The target was a DUF309 domain-containing protein from Alicyclobacillaceae: MRSSETHLARRASRHEGILTLDERLLAYLHCYNIRRDYFLCHEYGESLWLDSGRPEALKGLIQAAVCLYHLENGNVRGAYPMWLRAKAYMQSIRPVYEQIDIESLLRDTQRVFDHLPRDLFERVVPEQRIALLQLPIVTLRILDSNLAEQVKTMTLPPLHGDEAEGGDRDDAHHLT

The starting design was a 63-residue minibinder: MSAFRRFFSTWRARRAFKRRFLRYEALAGTSPAEADDYFERLEFLSGYPPEELRAFLERLRRR

In silico complex, binder last:
């Protein structure tokens, strides 16, 4: 996979005047907005990031999803510093990146962390503790209605290599 | 195991980390740039600062 010529902006312009994006960016958006599966956001984002030459913009988007993954699982101590790095990485793509409203992403994600009790920022807690807080839901605003529909209705592409989930096996115990 | 479980909240994340860690270890002696790439990917999955991640990886190697 080539990096610079597969940059998301160039990919978007190659499809008959109908706006579309790399399928892994669409998959990232689908997992974020529809499935609320921030782990899969990481996997699709990382796959694209590696194939695109590791652009800072995609690193920011990956971390913006992954910080929520860690937060929802109770790792507040790890989530917030990751969010701060994501914010820094996304500064250069304000206000809009690939039809994604970066301003609302920045505002709305910071609002989630602003709702947390201050004592949690140094802690890892049971995920039920986070669920009980009823934190605001972040939705990525997709500015083009055709792209939003593509994201809503797509079938997720397969993951390969390192990005593959490894199936439904109960092999988490290998590491204990 | 408790240190590893504190870094990861789901079985998917643990599997993803293990796979990348094994590749990181395989590359560390022969391809430093590629190994650094895997370290950054491990950082994303672990949710911990690089210093804590390095300490964790060193403990895993000794086990």
């Amino acid at each position: 996979m080539r990096s610079s010529e597969t940059h998301l902006a160039r990919r978007a312009s190659r499809h008959e005047g109908i706006l579309t994006l790399d399928e892994r960016l669409l998959a990232y958006l689908h997992c974020y907005n529809i499935r609320r599966d921030y782990f899969l956001c990481h996997e699709y984002g990382e796959s694209l990031w590696l194939d695109s030459g590791r652009p800072e913009a995609l690193k920011g988007l990956i971390q913006a999803a992954v910080c929520l993954y860690h937060l929802e699982n109770g790792n507040v101590r790890g989530a917030y510093p990751m969010w701060l790095r994501a914010k820094a990485y996304m500064q250069s793509i304000r206000p809009v990146y690939e039809q994604i409203d970066i301003e609302s992403l920045l505002r709305d994600t910071q609002r989630v962390f602003d709702h947390l009790p201050r004592d949690l920022f140094e802690r890892v807690v049971p995920e039920q503790r986070i669920a009980l807080l009823q934190l605001p839901i972040v939705t990525l605003r997709i500015l083009d209605s055709n792209l939003a529909e593509q994201v809503k209705t797509m079938t997720l592409p397969p993951l390969h290599g390192d990005e593959a989930e490894g199936g439904d096996r109960d092999d988490a115990h290998h590491l204990t | 195991m408790s240190a590893f479980r504190r870094f990861f909240s789901t079985w998917r994340a643990r599997r993803a980390f293990k796979r990348r860690f094994l590749r990181y270890e395989a590359l560390a002696g022969t391809s430093p740039a590629e190994a650094d790439d895997y370290f950054e990917r491990l950082e994303f999955l672990s949710g911990y600062p690089p210093e804590e991640l390095r300490a964790f990886l060193e403990r895993l190697r000794r086990r």

The site lay mostly on target helices, where nonpolar Phe39, Trp49, Leu50, Ile62 and Met82 were interspersed with acidic Asp37, Glu43 and Glu46 and basic Arg54, Lys59 and Arg85. The binder met it chiefly through its second and third helices. All structures and binding outcomes here were predicted computationally, and none was measured.

The first trial made R14K/R15K in the binder's second helix, where Arg14 grazed the target and Arg15 engaged target Asp171 and the Glu165 backbone. Once both lysines were in the sequence, predicted affinity was about unchanged, and the starting design remained the running best. Lys15 held no lasting contact, suggesting that the arginine's links were dispensable in this pose.

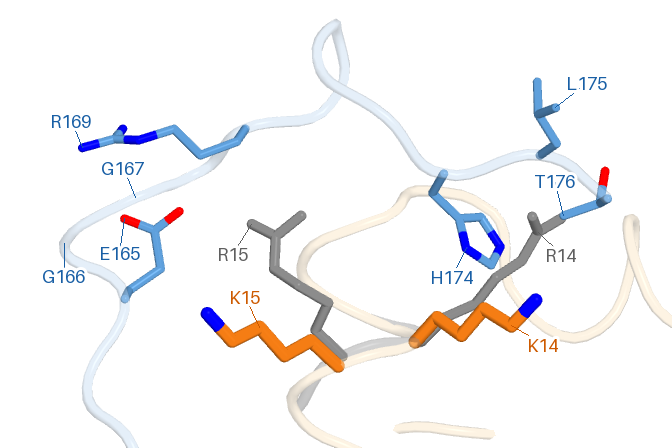
R14K/R15K is shown near target Glu165, His174 and Leu175, with old side chains gray, new ones orange and target residues blue. In every panel, a dashed line is a polar contact in that particular model; some don't hold up in repeat predictions, and the text doesn't count them.

Trial 2, A13R/R41M, replaced Ala13, which lay against target Tyr69, and the third helix's Arg41, which paired with target Glu46, Asp162 and Glu163. All told, the variant was predicted to bind more weakly. In a shifted pose, Met41 met target Glu46, Trp49 and Ile62, while Arg13 reached target Phe39 and Tyr69. Binder Arg12 lost target Asp37 and Phe39, perhaps displaced by its larger neighbor.

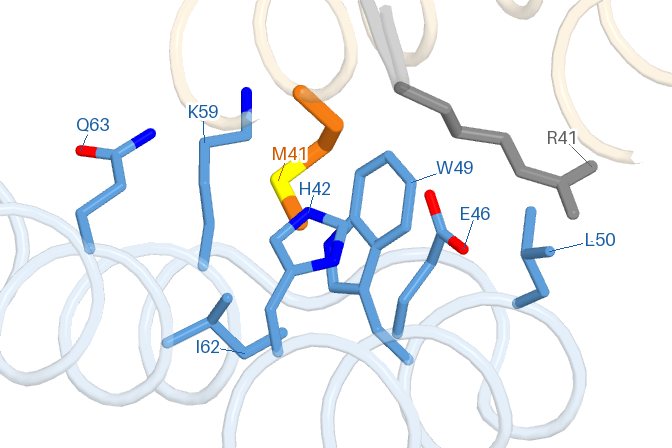
R41M is shown among target Glu46, Trp49 and Ile62.

Trial 3, F4V/R41M, repeated the methionine and shortened Phe4, a first-helix residue resting on target Leu175. The computed outcome was a complex of about the same stability. Val4 made no regular contact, and Met41 found the same partners as before. This pointed to A13R as the earlier liability, although neither mutation had been tested alone.

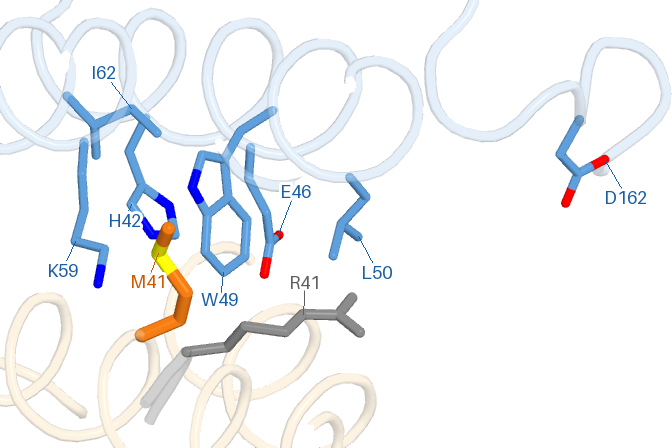
R41M is shown with target Glu46, Trp49, Ile62 and Asp162.

Trial 4, R12Y/R23L, removed second-helix arginines that formed salt bridges with target Asp37 and Asp162, respectively. What the pair produced was far weaker predicted binding. The binder could not be placed reliably, so the loss of charge pairing was only a plausible explanation.

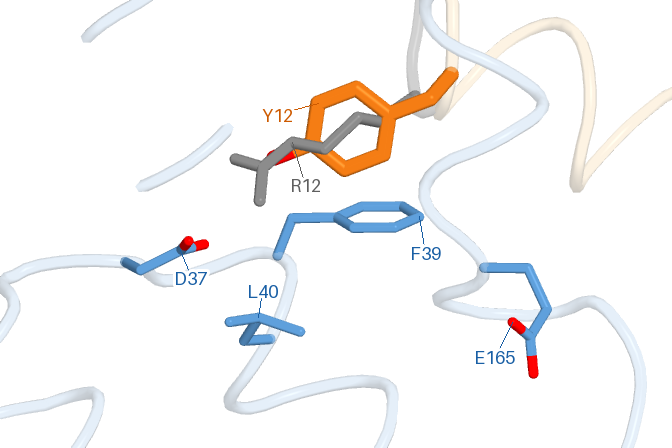
R12Y is shown beside target Asp37, Phe39 and Leu40.

Trial 5 introduced F4L/R19D/E40Y/E43P. Binder Phe4 and Arg19 had touched target Leu175 and Gly161, while binder Glu40 and Glu43 had paired with target Lys59 and Arg85. There was reason to expect weaker binding. The binder moved, setting Pro43 against target His42, Gln63, Val66 and Met82 and leaving the other new residues without steady partners. Lost salt bridges or a proline-distorted helix could have been responsible.

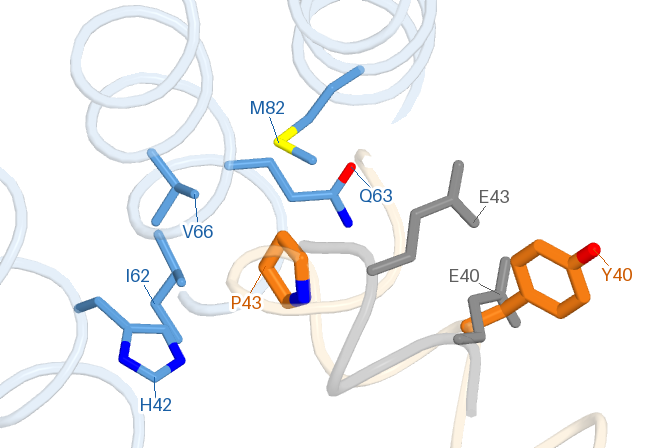
E40Y/E43P is shown near target His42, Gln63 and Met82, with the old binder overlaid on the new pose.

Trial 6, M1I/R41N, altered the terminal Met1, which brushed target Leu175, and again took Arg41 from its acidic partners. With these mutations in place, modelled affinity was lower. The pose shifted, and Asn41 touched only target Trp49. A short amide probably offered neither arginine's charge nor methionine's nonpolar reach.

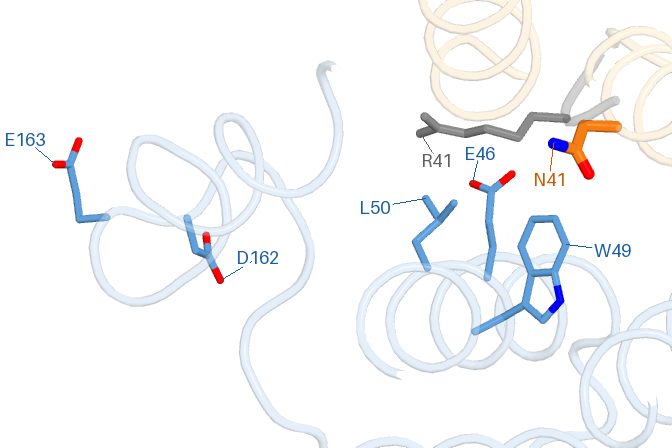
R41N is shown with target Glu46, Trp49 and Asp162.

Trial 7, R20L/R41M, combined the methionine with replacement of Arg20, which bridged from the second helix to target Glu43 and Glu46. Overall, this variant was predicted to bind more strongly, and it became the running best. Leu20 lay against target Glu46, and Met41 against target Trp49 and Ile62. The binder resettled, with its Arg19 now pairing with target Glu43 and Glu46. The gain may have come from adding nonpolar packing while keeping those acids satisfied.

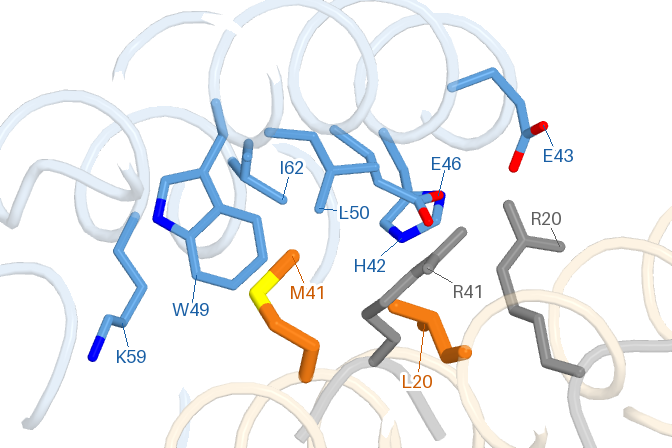
R20L/R41M is shown with target Glu43, Glu46, Trp49 and Ile62.

Trial 8 added A16S/R19E/E34L/F44E to that design. Ala16 had skimmed target Phe39, Arg19 had held the target's acidic pair, Glu34 had bridged to target Arg54, and Phe44 had sat among target Lys59, Gln63, Met82 and Arg85. The predicted outcome was a greatly destabilized complex. No dependable pose emerged, but reversing a charge beside acids and putting a carboxylate into a packed position were both likely costs.

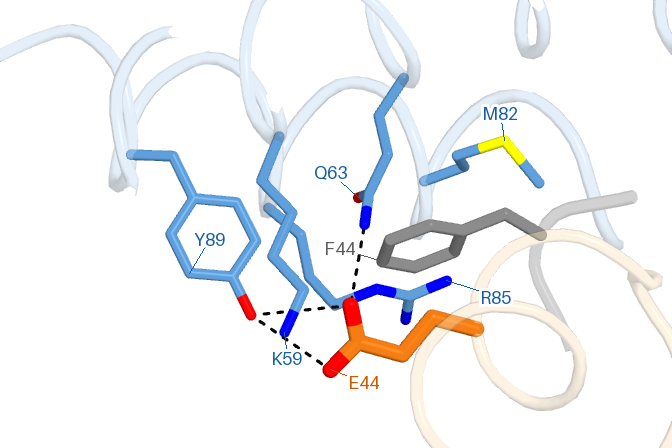
F44E is shown among target Lys59, Gln63, Met82 and Arg85.

Trial 9, L20R/S46G, restored arginine where Leu20 touched target Glu46 and removed the side chain of Ser46, which grazed target His70. What this produced in the model was weaker binding. Arg20 regained its salt bridges, yet binder Ala3 and Arg6 lost contacts. The result was consistent with a preference for leucine, though glycine might also have loosened the third helix.

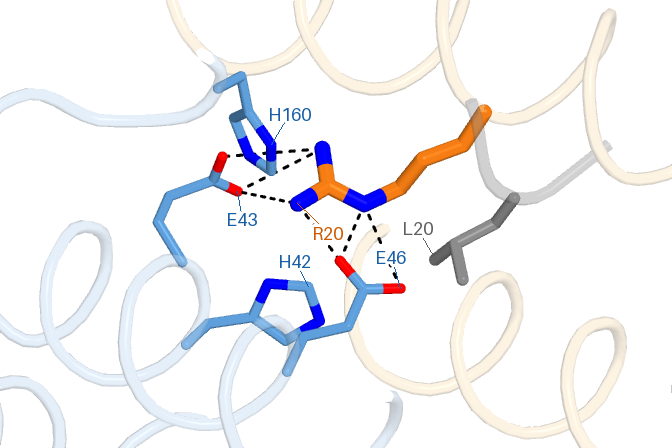
L20R is shown with target Glu43, Glu46 and His160.

Trial 10 made R15H/D37Q. Binder Arg15 now paired with target Asp162, and binder Asp37 with target Arg54 and Lys59. The mutations were expected to weaken binding. His15 had no persistent partner, and Gln37 merely rested on target Arg54, suggesting that charge mattered at one or both positions.

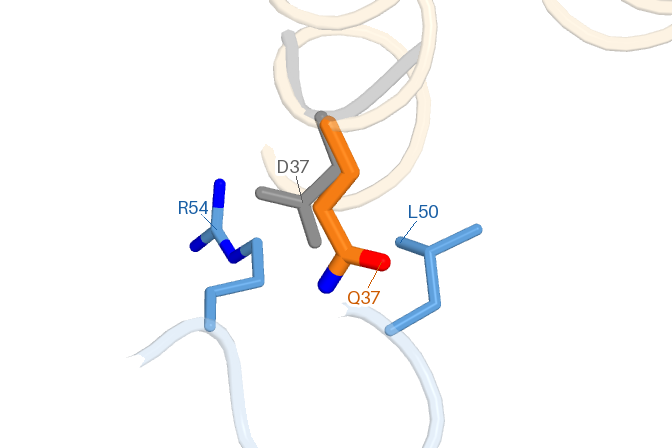
D37Q is shown near target Leu50 and Arg54, with the old binder overlaid on the new pose.

Trial 11, F44M/S46T, changed the third helix's Phe44, lodged by target Gln63 and Met82, and Ser46, at the edge of target His70. Once these were in the sequence, predicted affinity was higher, and both were carried forward. Met44 kept the backbone hydrogen bond to target His70 and reached target His42, Ile62 and Val66, while Thr46 remained peripheral. Flexible methionine probably fitted this pocket better than a rigid ring, although its effect was not isolated.

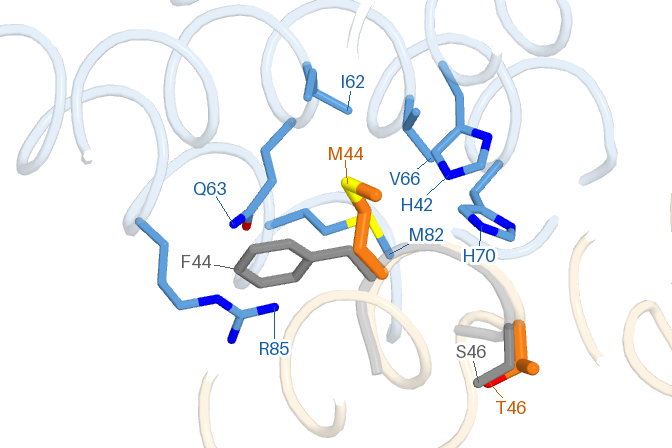
F44M/S46T is shown with target His42, Ile62, Val66 and His70.

Trial 12 introduced R12M/E40M/M44Q/G47L. Arg12 had paired with target Asp37, Glu40 had paired with target Lys59 and Arg85, Met44 had filled the pocket, and the backbone of loop residue Gly47 had bonded to target Asn75. All told, the variant was computed to bind far more weakly. Met12 and Leu47 found nonpolar partners, but those salt bridges vanished, and Gln44 no longer reached target Ile62 or Val66. The new packing apparently could not repay these losses.

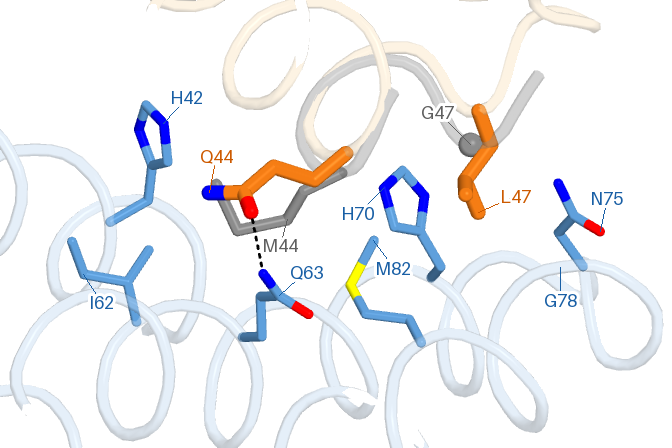
M44Q/G47L is shown with target Gln63, His70, Gly78 and Met82.

Trial 13, L22G/T30L, concerned Leu22 in the binder's second helix and Thr30 in the following loop, neither in regular contact with the target. The modelled outcome was a much less stable complex. Neither new residue engaged the target, so direct contacts did not explain it. Glycine may have weakened the binder's own fold.

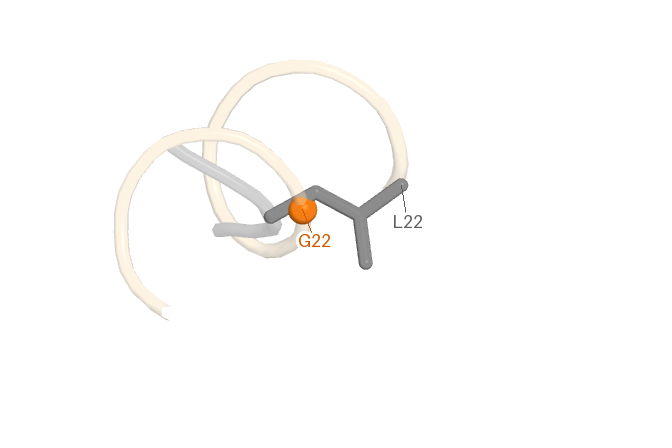
L22G is shown with the old binder overlaid on the new pose and no target residue close enough to draw.

Trial 14 made R12W/L20N/E34Y/M41F. Arg12 and Glu34 had bridged to target Asp37 and Arg54, Leu20 had touched target Glu46, and Met41 had lain along target Glu46, Trp49 and Lys59. What the set produced was far weaker predicted binding. Without a trustworthy pose, lost charge pairs could not be distinguished from crowding by the aromatic rings.

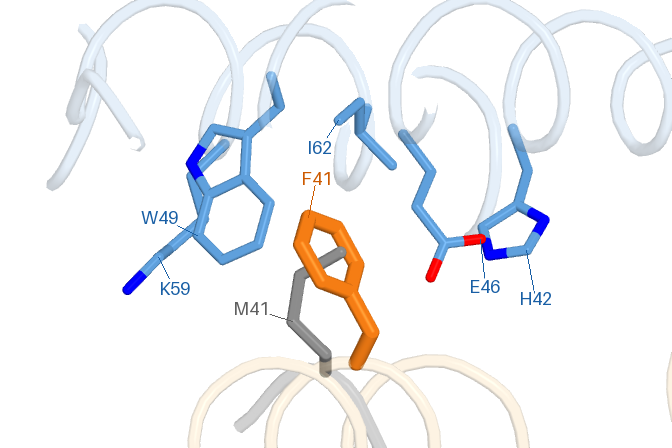
M41F is shown among target Glu46, Trp49 and Lys59.

Trial 15 made F7Y/E43Q/L45V/Y48A. Binder Phe7 had brushed target Phe39 and Tyr69, binder Glu43 had paired with target Arg85, Leu45 had touched target Phe39, His42 and His70, and the binder's Tyr48 had lacked a steady partner. There was reason to expect stronger binding, and this became the running best. Tyr7 formed a hydrogen bond to target Arg77, which binder Pro49 also met. Val45 retained target Phe39, Gln43 gave up the salt bridge, and Ala48 stayed unengaged. The new contacts at target Arg77 may have outweighed the losses, but no single mutation could be credited.

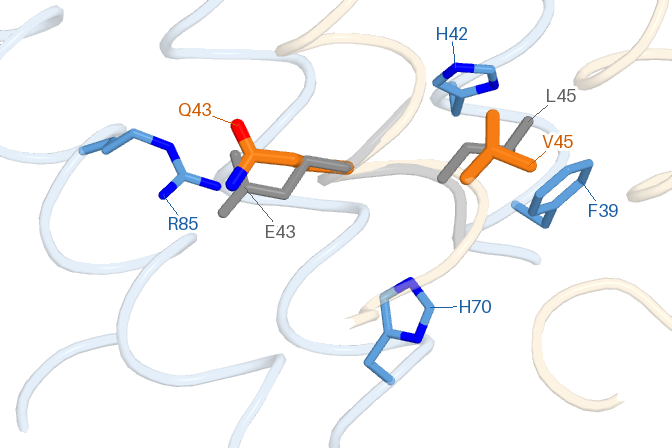
E43Q/L45V is shown with target Phe39, His42, His70 and Arg85.

Trial 16 introduced R19H/E40Q/V45T/T46I. Arg19 had bridged to target Glu43 and Glu46, and Glu40 to target Lys59 and Arg85, while Val45 touched target Phe39 and Thr46 skimmed target His70. With these mutations present, computed affinity was far lower. In a shifted pose, His19 disengaged, Gln40 kept only a hydrogen bond to target Tyr89, and Thr45 and Ile46 made glancing contacts. Losing salt bridges on both helices was the likeliest cause.

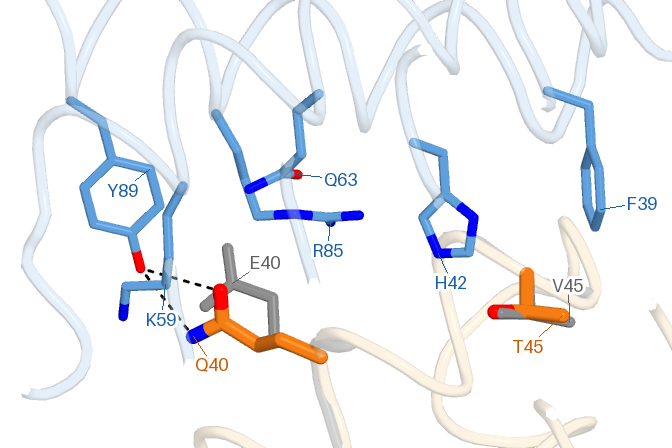
E40Q/V45T is shown with target Phe39, Lys59, Arg85 and Tyr89.

Trial 17, W11P/P49S, replaced the second helix's Trp11, which grazed target Leu175, and the loop's Pro49, which rested on target Arg77. Altogether, the variant was predicted to bind more weakly. Neither replacement held a contact, and binder Tyr7 lost its bond to target Arg77. Proline may have disturbed the helix, or serine may have loosened the loop.

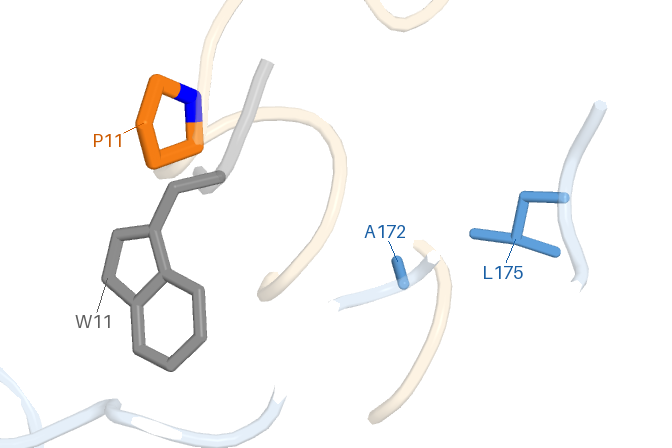
W11P is shown near target Ala172 and Leu175.

The best design overall was that of trial 15, which carried F7Y/R20L/R41M/E43Q/F44M/L45V/S46T/Y48A and was predicted to bind far better than the start. Its sequence was: MSAFRRYFSTWRARRAFKRLFLRYEALAGTSPAEADDYFEMLQMVTGAPPEELRAFLERLRRR

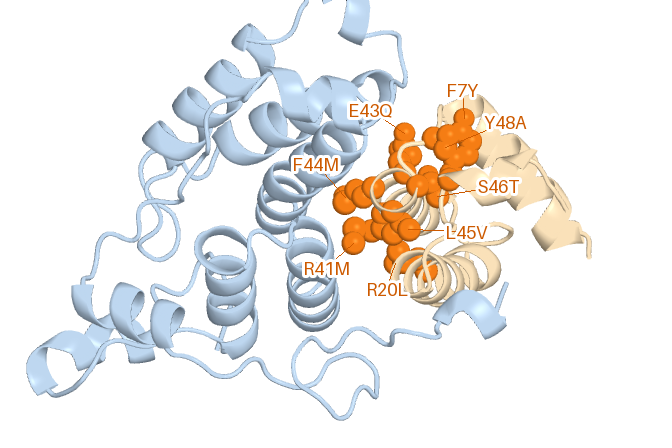
The final complex is shown with the target pale blue, the binder pale orange and side chains that differ from the start as orange spheres.

The predictions favored a binder with a flexible, nonpolar center: Met41 against target Trp49, Met44 in the pocket of target His42, Ile62 and Gln63, Leu20 beside target Glu46, and Val45 on target Phe39. Around it they favored complementary charges, with binder Arg12, Arg15 and Arg19 facing target Asp37, Asp162 and the Glu43 and Glu46 pair, and binder Glu34, Asp37 and Glu40 facing the basic patch of target Arg54, Lys59 and Arg85. Binder Tyr7 and Pro49 completed the interface at target Arg77.

Not every salt bridge was needed, since those at binder positions 20, 41 and 43 were given up in improved designs. The predictions disfavored variants that stripped the remaining charge pairs, put amides or acids into the nonpolar center, or placed glycine or proline within helices. Because mutations always came in groups, these preferences remained inferences at any single position.